The target was a type II toxin-antitoxin system VapC family toxin from Halobacteria.

Target sequence (residues unprefixed): MFLGPKFLFAFFNPNDELHGASRALAEFARSGDLPYRQFIVNEHALDEAATRLKKRALLRYAELLFKAVDESGLFRFERVPDEAFEQGRDRFIEWDGNDASFTDFVISSHMEELGVDHIATYDRHYQLFDVVTIPHIDLG

Starting antibody Fv (heavy chain H: and light chain L:, each numbered sequentially): VH: EVQLVQSGAEVKKPGESLKISCKASGYTFTNYLIGWVRQMPGKGLEWMGIIDPENSDTRYSPSFQGQVTISADKSISTAYLQWSSLKASDTAMYYCARILWFLPSMDYWGQGTLVTVSS VL: DIQMTQSPSSLSASVGDRVTITCQASQDSIFEPNWYQQKPGKAPKLLIYDAKILQTGVPSRFSGSGSGTDFTLTISSLQPEDIATYYCQQADINYRWTFGQGTKVEIK

All structures and binding effects here are computed estimates that only experiments could confirm.

## Round 1

The first mutations were H:Tyr32Ala/H:Asp52Glu/H:Leu103Phe/L:Asp92Asn. H:Tyr32 had rested on Ser31, H:Asp52 had grazed Arg30, H:Leu103 had packed against Arg23 and Glu27, and L:Asp92 had formed a salt bridge with Lys67.

Predicted affinity fell sharply. No reliable pose emerged, though lost packing, a lost charge or crowding at H:103 could each have contributed. The starting design remained the incumbent.

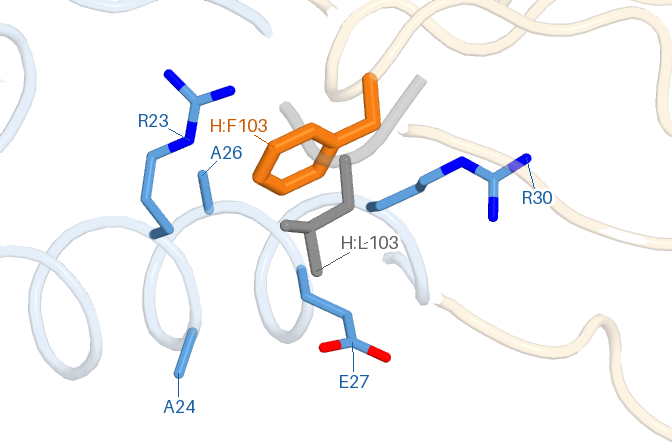
H:Leu103Phe near Arg23, Glu27 and Arg30, with old side chains gray, new ones orange and target residues blue. Here and below, any dashes link polar atoms that lie close in one sampled model; some don't hold up in repeat predictions, and the text doesn't count them.

## Round 2

L:Asp28Leu/L:Ile53Tyr replaced a CDR-L1 aspartate salt-bridged to Arg60 and a CDR-L2 isoleucine with no steady contact.

The pair was predicted to make the binder more potent, and it became the incumbent. L:Leu28 lay against Arg60, Tyr61 and Leu64, while L:Tyr53 only brushed Gly20. Covering this largely nonpolar helical patch may have outweighed the salt bridge, although neither mutation was tested alone.

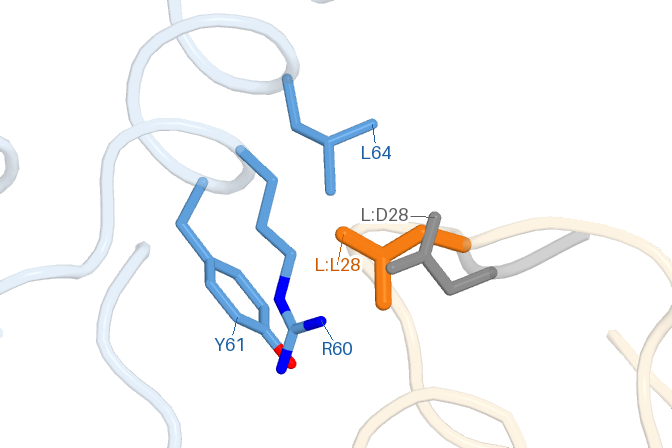
L:Asp28Leu beside Arg60, Tyr61 and Leu64.

## Round 3

H:Leu100Gly/H:Trp101Arg/L:Leu28Asp/L:Tyr53Ile reversed both previous mutations and altered CDR-H3. There, H:Leu100 had touched Glu27, and H:Trp101 had packed against Arg30 and Leu74.

Computed affinity decreased greatly relative to the incumbent, and no dependable pose was found. The reversions merely restored starting residues, so suspicion fell on CDR-H3, where arginine would put a positive charge beside Arg30.

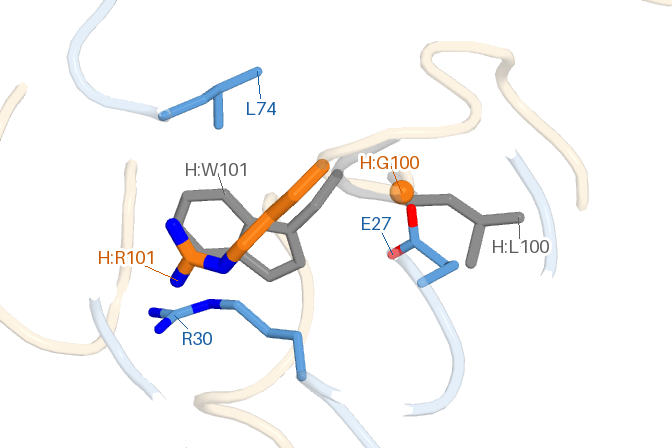
H:Trp101Arg/H:Leu100Gly with Glu27, Arg30 and Leu74.

## Round 4

H:Phe102Tyr/H:Leu103Tyr changed two residues whose backbones hydrogen-bonded to Glu27. H:Phe102 had nestled among Phe11, Ala26, Glu27, Arg30, Phe39, Leu74 and Phe75, with H:Leu103 against Arg23 and Glu27.

Under this variant, interaction was predicted to be strongly disfavored, and the model could not place the antibody with confidence. The greasy pocket may not have accommodated a hydroxyl, or a ring may have been too bulky at H:103.

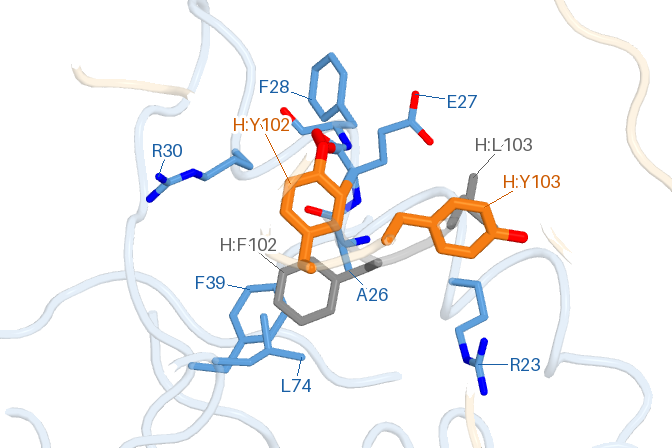
H:Phe102Tyr/H:Leu103Tyr amid Arg23, Glu27, Phe39 and Leu74.

## Round 5

Next came H:Leu100His/H:Trp101Arg/L:Ser29Ile/L:Ile30Met. The heavy-chain residues had contacted Glu27, Arg30 and Leu74. L:Ser29 had skimmed Leu64, and L:Ile30 had packed against Phe12, Leu64 and Ala68.

Modelled binding was far weaker than the incumbent's, with no trustworthy pose. H:Trp101Arg recurred from round 3, suggesting that the tryptophan mattered, though the other mutations could share the blame.

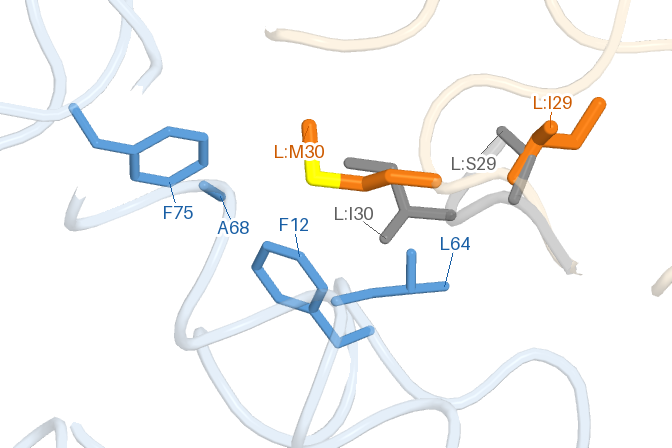
L:Ile30Met/L:Ser29Ile near Phe12, Leu64 and Ala68.

## Round 6

L:Ile30Val/L:Tyr95Phe trimmed the isoleucine lying on Phe12, Leu64 and Ala68, and removed the hydroxyl from a CDR-L3 tyrosine that grazed Leu74.

Predicted affinity was essentially flat, so the incumbent stayed. L:Val30 lost Ala68 but kept its other packing and a backbone hydrogen bond to Arg23. L:Phe95 still grazed Leu74, and L:Glu32 gained a salt bridge with Arg23. Such small trims apparently cost little.

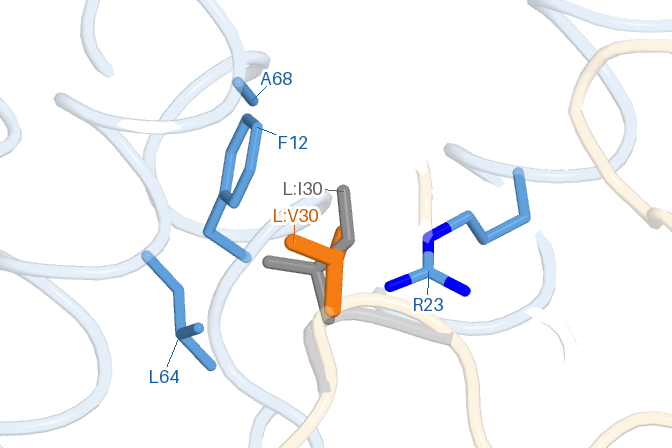
L:Ile30Val with Phe12, Arg23, Leu64 and Ala68.

## Round 7

H:Leu100Gly/L:Ile30Val/L:Asp50Glu/L:Tyr95Phe repeated those trims, removed the leucine side chain touching Glu27, and lengthened an aspartate salt-bridged to Arg23.

The combination was expected to make the binder more potent, and all four mutations were carried forward. H:Gly100 scarcely met Glu27, L:Val30 behaved as in round 6, and L:Phe95 had no steady contact. L:Glu50 and L:Glu32 both paired with Arg23, and L:Glu32 also hydrogen-bonded to His19.

Because the trims alone had been neutral, the gain probably involved glycine's flexibility, glutamate's longer reach, or both. Tolerance of glycine also pointed back to H:Trp101Arg as the problem in round 3.

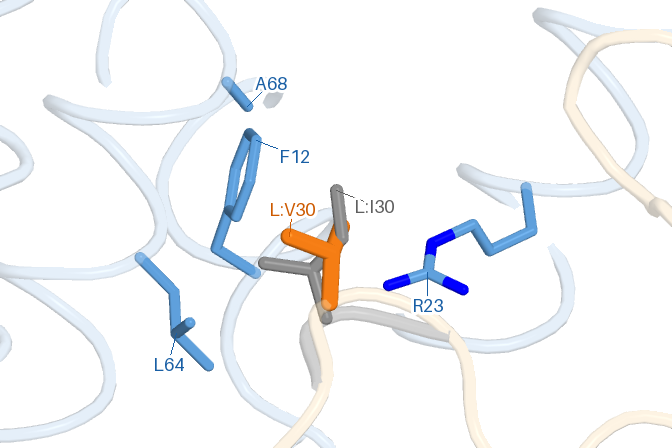
L:Ile30Val among Phe12, Arg23, Leu64 and Ala68.

## Round 8

H:Phe102Leu/H:Leu103Arg/L:Leu28Phe/L:Glu50Ser altered the pocket-filling phenylalanine, the leucines against Arg23 and Tyr61, respectively, and an acidic partner of Arg23.

Computed affinity dropped far below the incumbent's, and no convincing pose remained. Leucine may have underfilled the pocket, while adding a positive charge and removing a negative one near Arg23 plausibly did further harm.

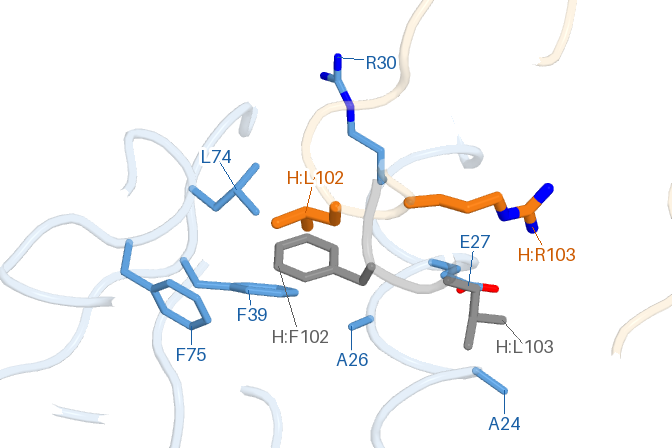
H:Phe102Leu/H:Leu103Arg near Glu27, Phe39, Leu74 and Phe75.

## Round 9

H:Leu103Tyr/L:Glu32Leu replaced the leucine against Arg23 and Glu27 and the glutamate linking His19 and Arg23.

Interaction was predicted to be heavily disfavored, leaving the pose unresolved. Leucine could make neither of the glutamate's polar bonds, but H:Tyr103 had also featured in round 4, so either mutation could have been responsible.

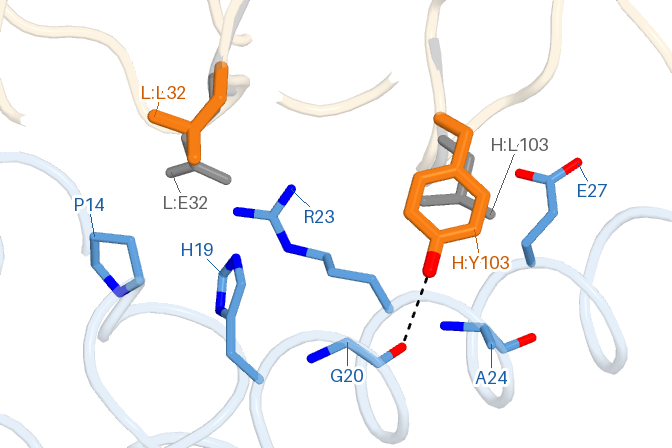
H:Leu103Tyr/L:Glu32Leu with His19, Arg23 and Glu27.

## Round 10

H:Asn31Asp/L:Leu28Pro/L:Ser29Gly/L:Phe31Trp changed CDR-H1 and CDR-L1. H:Asn31 had hydrogen-bonded to Ser31, Gly32, Asp33 and Arg37. L:Leu28 had covered the Tyr61 patch, L:Ser29 had brushed Leu64, and L:Phe31 had packed against Arg23 and Leu74.

Binding was modelled as much weaker than the incumbent's, without a credible pose. Aspartate would lose the amide's hydrogen-bond donor and face the like-charged Asp33, while proline and glycine may have reshaped CDR-L1.

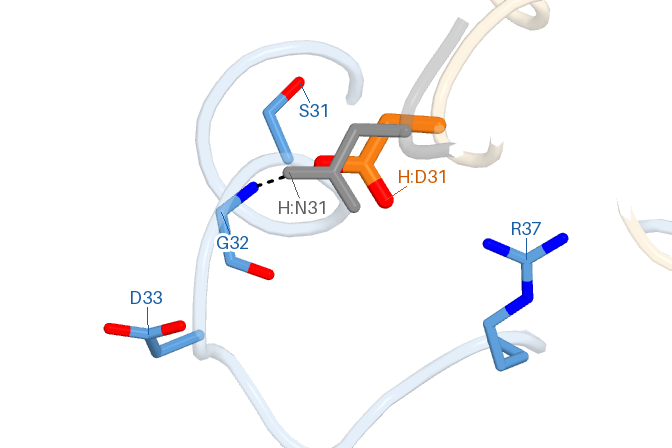
H:Asn31Asp beside Ser31, Gly32, Asp33 and Arg37.

## Round 11

H:Tyr32Arg/L:Leu28Arg put arginines in place of the tyrosine on Ser31 and the leucine on Arg60, Tyr61 and Leu64.

Predicted affinity went steeply down, and the complex could not be modelled reliably. Repulsion between L:Arg28 and Arg60 was one plausible cause, and loss of the tyrosine's packing another.

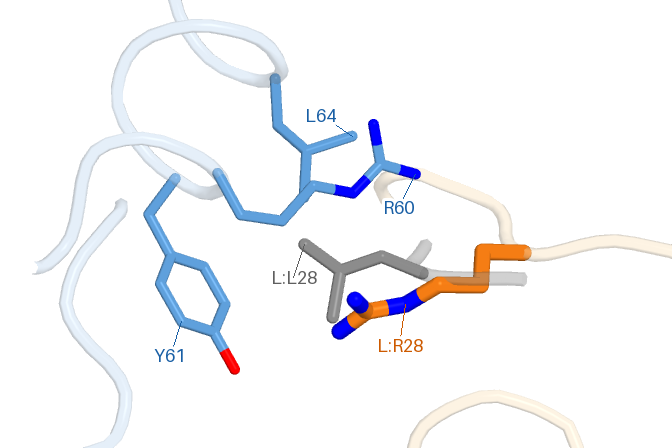
L:Leu28Arg with Arg60, Tyr61 and Leu64.

## Round 12

H:Thr28Leu/L:Glu32Arg replaced a threonine hydrogen-bonded to Asp33 and the glutamate engaging His19 and Arg23.

The pair was expected to make the binder far less potent, and its placement was uncertain. Reversing the charge beside Arg23 probably turned attraction into repulsion, and leucine lacked the hydroxyl that Asp33 had used.

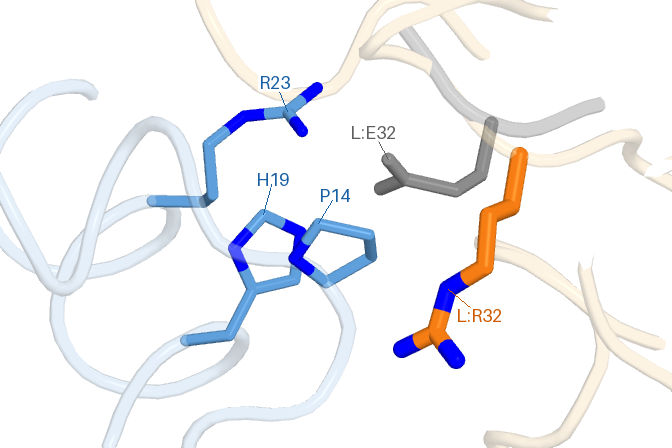
L:Glu32Arg near Pro14, His19 and Arg23.

## Round 13

H:Phe102Leu/H:Leu103Trp shrank the residue in the pocket lined by Phe11, Phe39 and Leu74, and enlarged its neighbor against Arg23 and Glu27.

Computed affinity decreased markedly, and no pose was well supported. Both replacements were hydrophobic, suggesting that shape mattered here as well as greasiness.

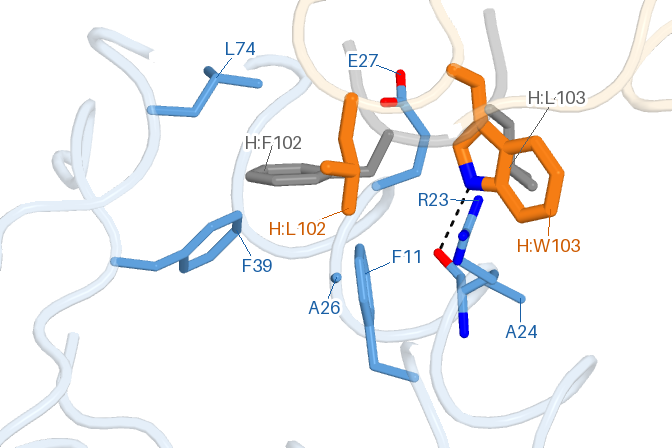
H:Phe102Leu/H:Leu103Trp amid Phe11, Arg23, Glu27 and Phe39.

## Round 14

L:Tyr53Ser/L:Trp97Ile replaced a tyrosine that by now packed against Gly20 and hydrogen-bonded to its backbone, and a CDR-L3 tryptophan without steady target contact.

Interaction was predicted to be favored, and both mutations were kept. Neither new residue held a steady contact. L:Glu32 gained packing against His19 and L:Phe95 against Leu74, while L:Phe31 lost Arg23 and L:Lys52 lost a hydrogen bond to Pro14. These shifts did not clearly explain the gain.

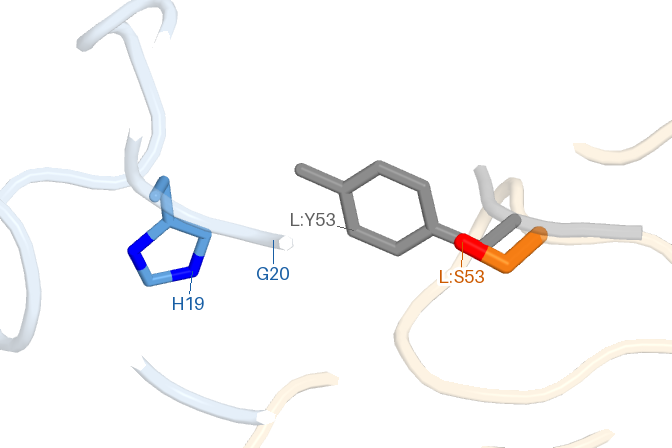
L:Tyr53Ser beside His19 and Gly20.

## The resulting design

The round 14 variant was the overall best, with a confidently modelled interface and far stronger predicted binding than the start. It carried H:Leu100Gly/L:Asp28Leu/L:Ile30Val/L:Asp50Glu/L:Ile53Ser/L:Tyr95Phe/L:Trp97Ile.

Final sequence: VH: EVQLVQSGAEVKKPGESLKISCKASGYTFTNYLIGWVRQMPGKGLEWMGIIDPENSDTRYSPSFQGQVTISADKSISTAYLQWSSLKASDTAMYYCARIGWFLPSMDYWGQGTLVTVSS VL: DIQMTQSPSSLSASVGDRVTITCQASQLSVFEPNWYQQKPGKAPKLLIYEAKSLQTGVPSRFSGSGSGTDFTLTISSLQPEDIATYYCQQADINFRITFGQGTKVEIK

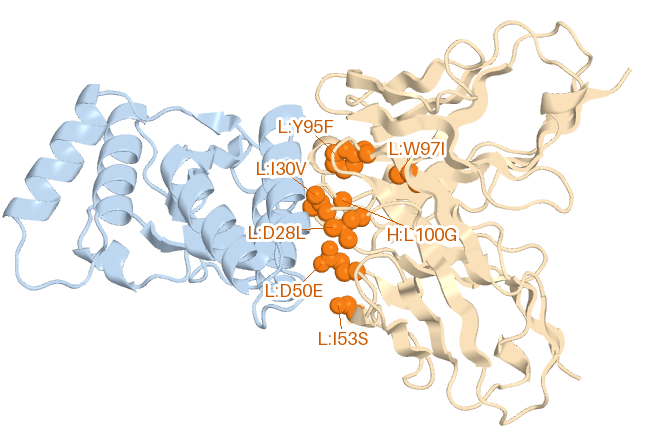
The whole final complex, with the target pale blue, the binder pale orange and side chains differing from the start as orange spheres.

The predictions favored keeping the CDR-H3 core: H:Trp101 against Arg30 and Leu74, H:Phe102 in the hydrophobic pocket, and H:Leu103 against Arg23, all with backbone hydrogen bonds to Glu27. Around it, they favored aliphatic side chains at L:28, L:30 and L:93 for the surface around Leu64 and Leu74, glutamates at L:32 and L:50 for Arg23, and neutral hydrogen-bond donors at H:28 and H:31 for Asp33. Small residues sufficed at H:100 and L:53.

Although mutations were always tested in combination, the predictions argued against replacing H:Phe102, enlarging H:Leu103, removing the acids near Arg23, or placing arginine beside Arg23, Arg30 or Arg60.